Antibody Fv mutants against a putative Lactococcus transcriptional regulator

The target was a putative transcriptional regulator from Lactococcus: MEQESKFYLRLKSLSSDLGKSINQVEKELGYSRNALHNYNENHMPSALRLIELSDYFEVSPNYLIGKSDVLNSNKLCLNDMFDNLSLNEKMELFSICTRWVISKGEA

The starting Fv, with heavy (HC) and light (LC) chains each numbered sequentially: VH: QVQLVQSGAEVKKPGASVKVSCKASGATFFYRQIHWVRQAPGQGLEWMGRISAYFGLTKYAPRLQDRVTMTRDTSTSTVYMELSSLRSEDTAVYYCARLSEMEGYPDDVWGQGTTVTVSS VL: DVVMTQSPLSLPVTLGQPASISCKSSQSLVNYNGDNVLNWFQQRPGQSPRRLIYKASTLDSGVPDRFSGSGSGTDFTLKISRVEAEDVGVYYCMQRFFTPVTFGQGTRLEIK

Computed backbone of the complex, before any changes:
Amino acid sequence: MEQESKFYLRLKSLSSDLGKSINQVEKELGYSRNALHNYNENHMPSALRLIELSDYFEVSPNYLIGKSDVLNSNKLCLNDMFDNLSLNEKMELFSICTRWVISKGEA
Amino acid sequence: QVQLVQSGAEVKKPGASVKVSCKASGATFFYRQIHWVRQAPGQGLEWMGRISAYFGLTKYAPRLQDRVTMTRDTSTSTVYMELSSLRSEDTAVYYCARLSEMEGYPDDVWGQGTTVTVSS
Amino acid sequence: DVVMTQSPLSLPVTLGQPASISCKSSQSLVNYNGDNVLNWFQQRPGQSPRRLIYKASTLDSGVPDRFSGSGSGTDFTLKISRVEAEDVGVYYCMQRFFTPVTFGQGTRLEIK
């Protein structure tokens, strides 16, 4: 029951490598208090949050979600990022992309 | 093994814009942040901002945020810094740099610098 | 913004003699792990900056051991035990733990 997700373990490890607490990372990214702490319950991040964390820590999204042990893959892996999302996250990403496409058509 | 190669020197008039490129060669550009730092003649170093090479997410120094735009082209592993409404005090050498201290990325990497001269 | 203040700004030194450069930060540079995350850079004439020291006292790869760093919290020192002709240039302290990244004003080291 106390098995932390690989995502959360890597989040803690990367924060430690930067010399920052999880709360400090939350503050710097503009997240609500404890937003990142909630991932210790085996929740996966939204695609947007995964991108923001990947950028913040300068590591591949695949490393963050546990699909690779390599900190920074040279592969452009949109397919790998997508395949590793939960069903809810895939649906959210589809909605985001659809809204973007519609907005380009309406402008 | 990573190298950052910048575009050549530029001479501009006040009010114009300049766009400097920074091309990464070698491994592991992809998920990295590239920082821009400038140095006026005889002066110290000033941080301008940074861009994520893949995601295009930017953070700009507050003093410059109204005039600076950073973009990237992932197909060529190149980032760009554009400074608009140029003034004579923008005369400087502009550097791109990788400044991360993350484990596995042990050394800073700096471009060779691009001299931008703003004169009437 | 974290203000980084160096002294002296100009440092003429006789070859073979020691040199010492001070850097003070307006905020503590102690991170969550207890490390002092202060960097020292060297810029030789006509060249790009090069990191000499990170985490206040750790020499970067290829840096001669005549360079050393010390200090903690807000007060840091770069030392050169015996200045050589190749050490001419400007030395900067820098922090990148807080945003924006900030540099000291620079210390110009010259041979007398």

All structures and effects on binding described here were computed, not measured.

1. LC N31D changed a CDR-L1 asparagine that rested against target G19. As a result of the mutation, much of the predicted affinity was lost, and the starting design remained the incumbent. The mutant could not be placed reliably on the target. Since the two side chains are similar in shape, the new charge or the missing amide donor was probably responsible.

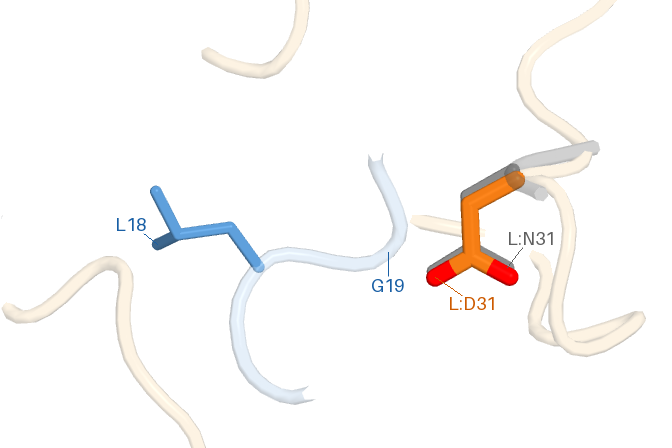
LC N31D overlaid on the incumbent's pose near target L18 and G19, with the old side chain gray, the new one orange and target residues blue. Here and below, any dashes link polar atoms that lie close in one sampled model; the text goes by what most predictions agree on, which may be fewer bonds.

2. HC M102L replaced a CDR-H3 methionine that lay against target L18. Compared with the incumbent, the mutant showed about the same predicted affinity and was not kept. Leucine touched target D17 and L18, while LC Y32 lost its packing against target G19. Either hydrophobic side chain seemed adequate here.

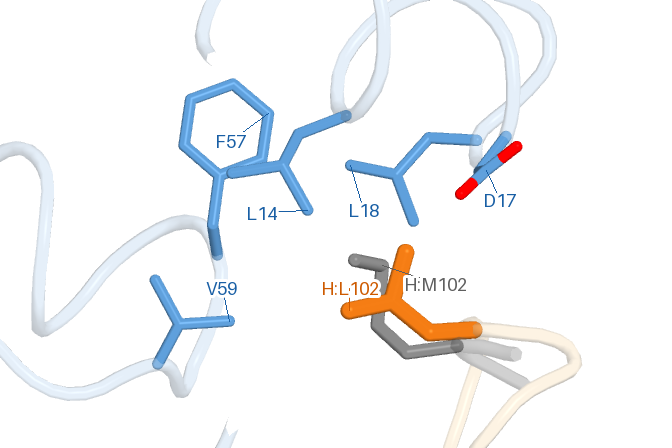
HC M102L with target L14, D17, L18, F57 and V59.

3. HC S52D/L57G altered two CDR-H2 residues that met target D55, the serine by a hydrogen bond and the leucine by packing. The pair was expected to weaken binding severely, so the incumbent stayed. No dependable binding geometry emerged. A carboxylate next to target D55 should be repelled, and glycine has no side chain to pack, but their effects could not be separated.

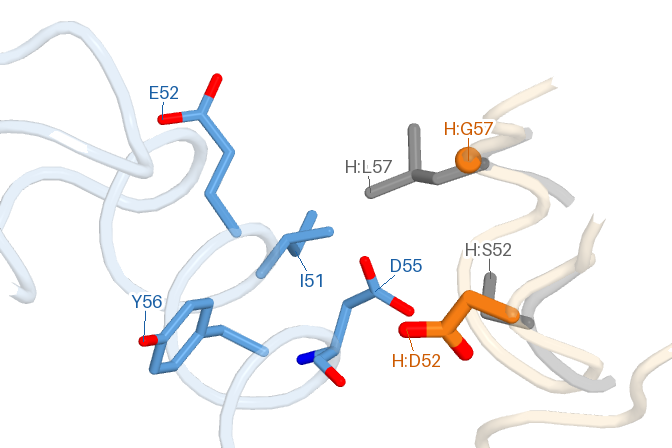
HC S52D/L57G overlaid on the incumbent's pose, with target I51, E52, D55 and Y56.

4. HC F55N removed a CDR-H2 ring that covered target I51, S54, D55 and P61. Predicted affinity after the mutation was sharply reduced, and it was dropped. The modelled complex was too uncertain to read contacts from. A small polar amide was presumably a poor substitute for a broad nonpolar face on this mostly helical patch.

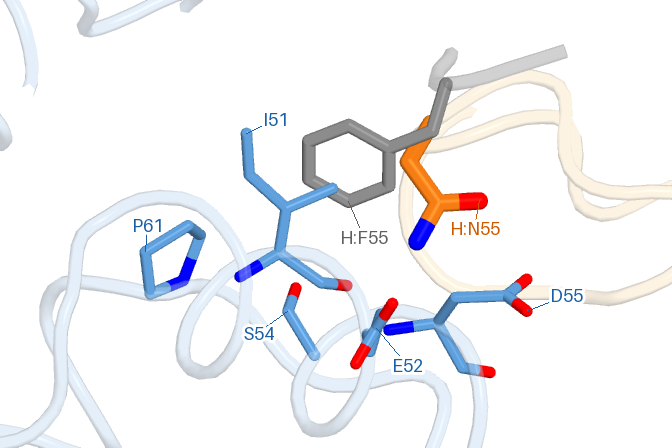
HC F55N overlaid on the incumbent's pose, with target I51, S54, D55 and P61.

5. HC R50D reversed the charge of a CDR-H2 residue that formed a salt bridge with target D55. The prediction was that this greatly weakened binding, and the incumbent stood. With no trustworthy structure for the mutant, my reading is that an attraction to target D55 had become a repulsion.

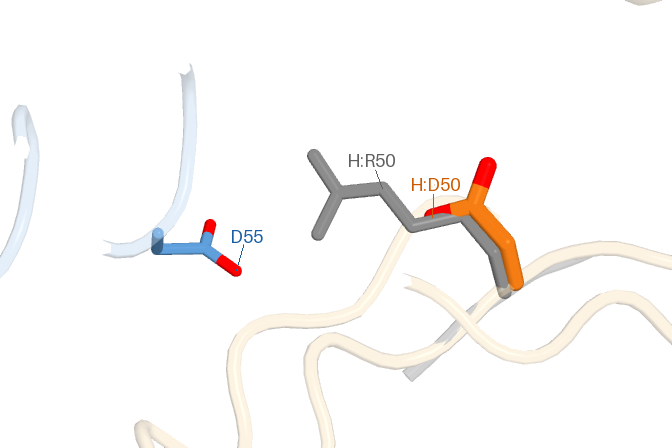
HC R50D overlaid on the incumbent's pose, with target D55.

6. HC T28Q lengthened a CDR-H1 residue that only grazed target N72 and N74. The modelled interaction kept roughly the strength of the incumbent's, and the mutation was not retained. Glutamine found no lasting partner, and HC Y31 stopped packing against target N72. The threonine's faint contacts apparently mattered little.

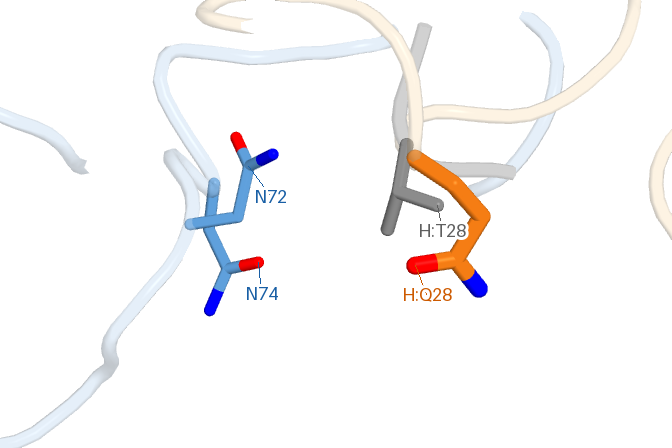
HC T28Q with target N72 and N74.

7. LC F97P replaced a CDR-L3 residue that leaned on target K20 and hydrogen-bonded to it through its own backbone. As a result, predicted affinity fell, and the mutant was set aside. Its placement on the target was uncertain. Proline removes the aromatic surface and constrains the backbone, so it could have disturbed either interaction.

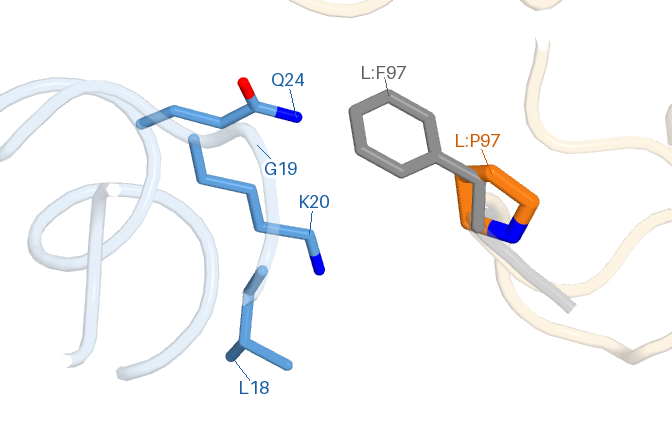
LC F97P overlaid on the incumbent's pose, with target L18, G19, K20 and Q24.

8. HC Y31E/LC Y32W changed a tyrosine in each chain's first CDR. HC Y31 lay across target V59, S60, P61 and N72, while LC Y32 lined target G19, K20 and S21 and shared a backbone-to-backbone hydrogen bond with that glycine. Compared with the incumbent, the mutant showed a large loss of predicted affinity and was discarded. It gave no reliable complex. Glutamate may have been unable to replace the ring's packing, or tryptophan may have been too bulky, but neither was tested alone.

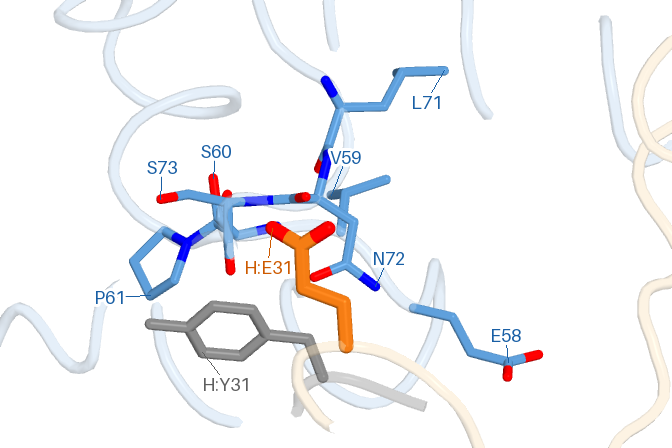
HC Y31E overlaid on the incumbent's pose, with target E58, V59, S60, P61 and N72.

9. HC T28H put an imidazole where threonine brushed target N72 and N74. It was expected to leave binding essentially as it was, and the incumbent stayed. Histidine just reached target N74, and HC F30 lost contact with target K75. As with glutamine, this suggested a tolerant position on the rim.

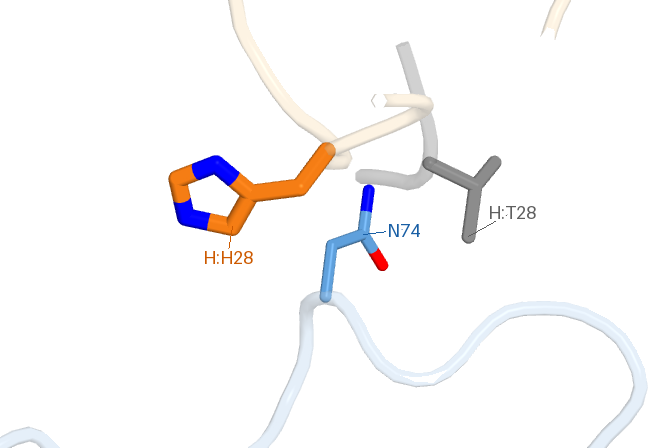
HC T28H near target N74, with the incumbent overlaid on the mutant's pose.

10. HC F30L/F55Q removed two rings, one in CDR-H1 against target K75 and L76 and one in CDR-H2 against target I51, S54, D55 and P61. Computed affinity afterward was greatly reduced, and neither mutation was kept. No binding mode could be assigned with confidence. The earlier HC F55N result makes another amide there a plausible cause, though the share due to HC F30L is unknown.

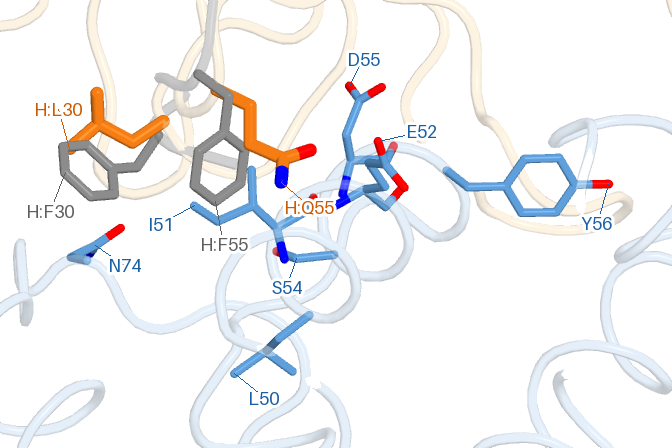
HC F30L/F55Q overlaid on the incumbent's pose, with target I51, S54, D55 and N74.

11. HC Q33H changed a CDR-H1 glutamine that hydrogen-bonded to the backbone of target D55, touched target E58 and bonded to the latter through its own backbone. The prediction was that the mutation strengthened binding, and this mutant became the incumbent. Histidine preserved those interactions and added packing and a further hydrogen bond to target D55. A flat, fairly rigid hydrogen-bond donor probably suited this acidic site better than a flexible amide.

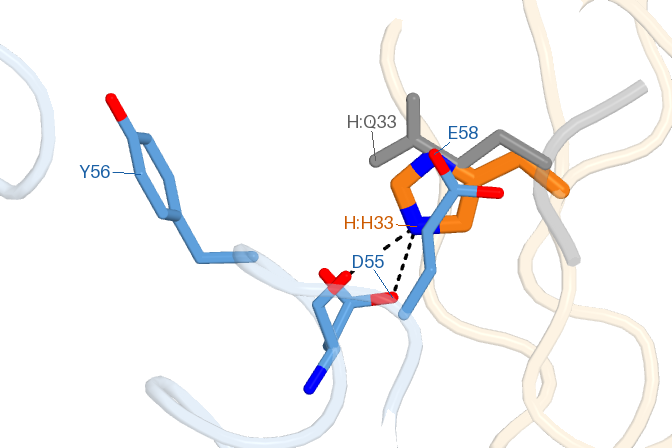
HC Q33H with target D55, Y56 and E58.

12. HC T28D/L57F was made on top of HC Q33H, where the threonine skimmed target N74 and the leucine sat against target D55. The modelled interaction gained strength over the incumbent's, and both mutations were carried forward. Aspartate made only marginal contact with target N72, whereas phenylalanine reached target I51 as well as D55. Wider coverage of the helix is a plausible explanation, but no single mutant established which mutation helped.

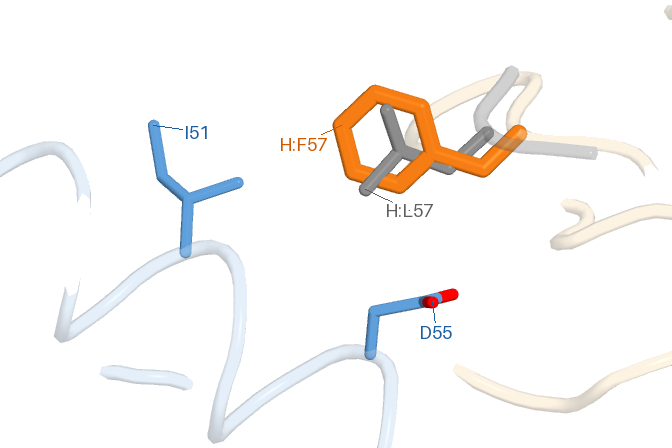
HC L57F with target I51 and D55.

13. HC Y31K replaced the CDR-H1 tyrosine, which by now spanned target V59, S60, P61, N72 and N74 and hydrogen-bonded through its backbone to target N72. As a result, predicted affinity dropped steeply, and the tyrosine stayed. The mutant had no credible bound arrangement. A flexible, charged chain probably could not reproduce the ring's broad packing, which would also fit the double mutant containing HC Y31E.

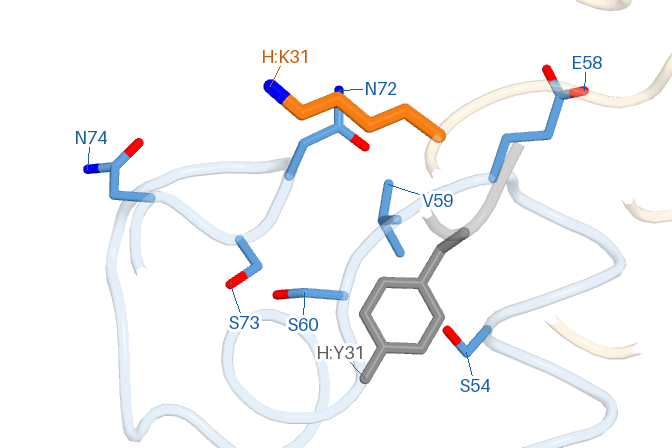
HC Y31K with target E58, V59, S60, N72 and N74.

14. HC G104A added a methyl group to a CDR-H3 glycine that scarcely reached target L71. Compared with the incumbent, the mutant showed a gain in predicted affinity and took its place. The backbones of HC A104 and neighbouring HC E103 both formed new hydrogen bonds to target D17. Because these came from the main chain, alanine may have acted by favouring a loop shape that faced the aspartate.

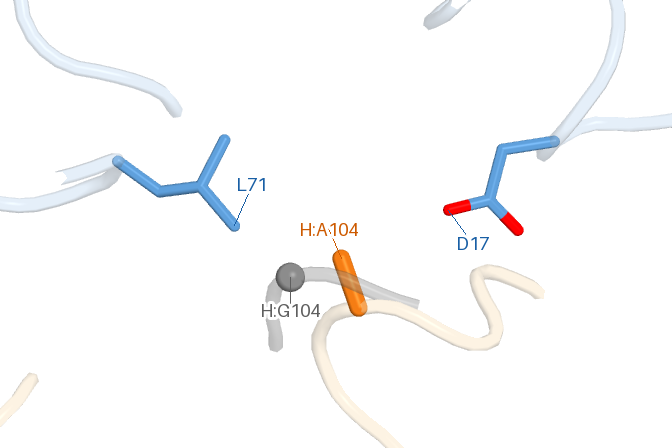
HC G104A with target D17 and L71.

15. HC R32Y replaced the CDR-H1 arginine that formed a salt bridge with target E58. It was expected to weaken binding and was not adopted. Tyrosine lay against target N72 instead, and HC Y105 picked up a contact with target L71. The extra packing apparently did not repay the loss of the charge pair.

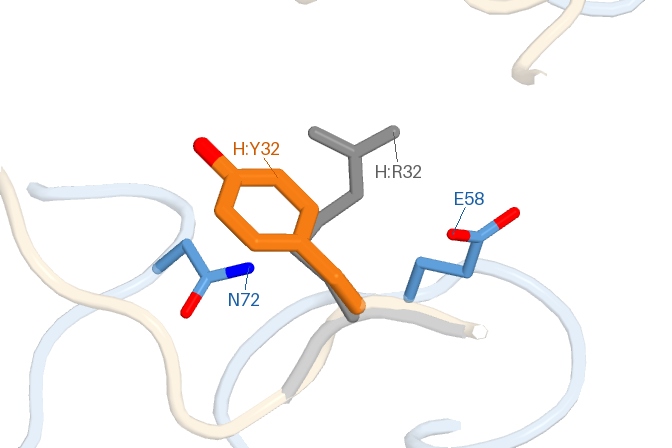
HC R32Y with target E58 and N72.

16. HC E101N neutralized a CDR-H3 glutamate in faint contact with target D17 and L18. Predicted affinity after the mutation was about unchanged, so the incumbent stayed. Asparagine hydrogen-bonded to the backbone of target F57, perhaps gaining little more than it gave up in bonds to water.

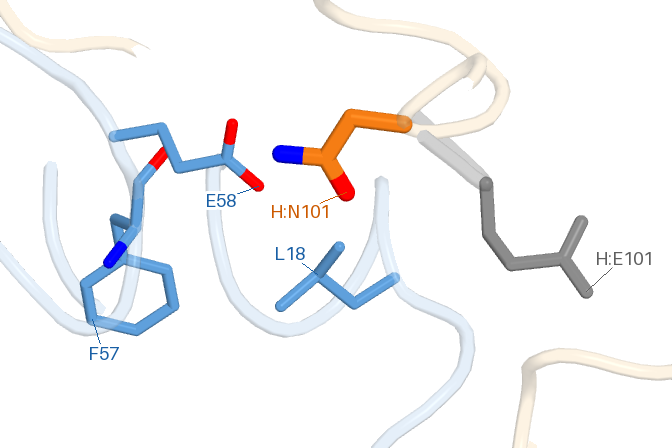
HC E101N with target L18, F57 and E58.

17. HC E101R reversed the charge of the same glutamate at the fringe of target D17 and L18. The prediction was that binding stayed much the same, and the mutation was not kept. Arginine rested against target E58, and the LC F97 backbone regained a hydrogen bond to target K20. However, HC E103 and A104 lost their backbone bonds to target D17, and HC Y105 lost its bond to the backbone of target E58. The gains and losses may have cancelled.

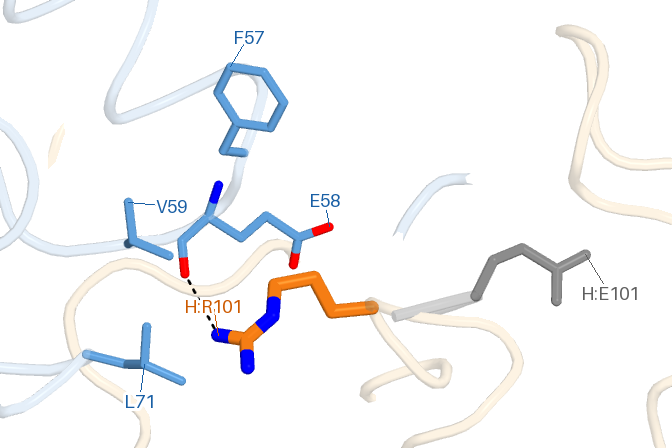
HC E101R near target F57, E58, V59 and L71, with the incumbent overlaid on the mutant's pose.

The best design overall carried HC T28D/Q33H/L57F/G104A and was predicted to bind far better than the start: VH: QVQLVQSGAEVKKPGASVKVSCKASGADFFYRHIHWVRQAPGQGLEWMGRISAYFGFTKYAPRLQDRVTMTRDTSTSTVYMELSSLRSEDTAVYYCARLSEMEAYPDDVWGQGTTVTVSS VL: DVVMTQSPLSLPVTLGQPASISCKSSQSLVNYNGDNVLNWFQQRPGQSPRRLIYKASTLDSGVPDRFSGSGSGTDFTLKISRVEAEDVGVYYCMQRFFTPVTFGQGTRLEIK

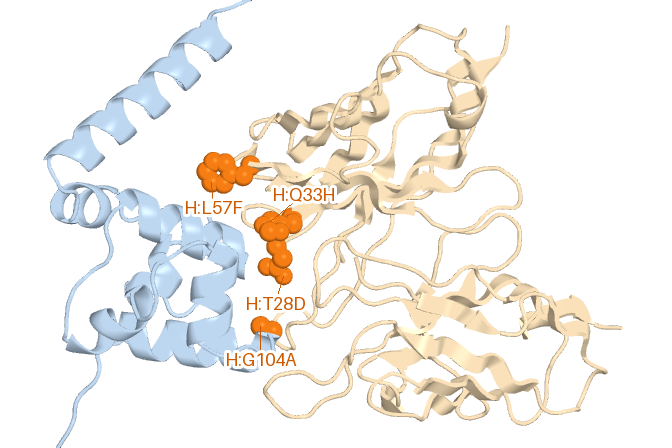
The whole final complex, with the target pale blue, the binder pale orange and side chains that differ from the start as orange spheres.

For this target, the predictions favoured hydrogen-bond donors and positive charge facing its acidic D55 and E58. HC H33 engaged both, HC S52 bonded to the aspartate and HC R32 paired with the glutamate. Arginine was also strongly preferred to aspartate at HC 50, although its salt bridge was absent from the final model. Around that polar centre they favoured aromatic rings: HC Y31 over target V59 to P61 and N72, and HC F55 on the helix bearing target I51. HC F57 joined it there, though its benefit was seen only together with HC T28D.

Along target S16 to S21, the favoured design had neutral LC N31, aromatic LC F97, and alanine rather than glycine at HC 104, with the CDR-H3 backbone bonded to target D17. HC 28, 101 and 102 tolerated the substitutions tried. The predictions argued against acidic residues near target D55 or at LC 31, charged residues at HC 31, amides at HC 55, proline at LC 97 and giving up the salt bridge to target E58.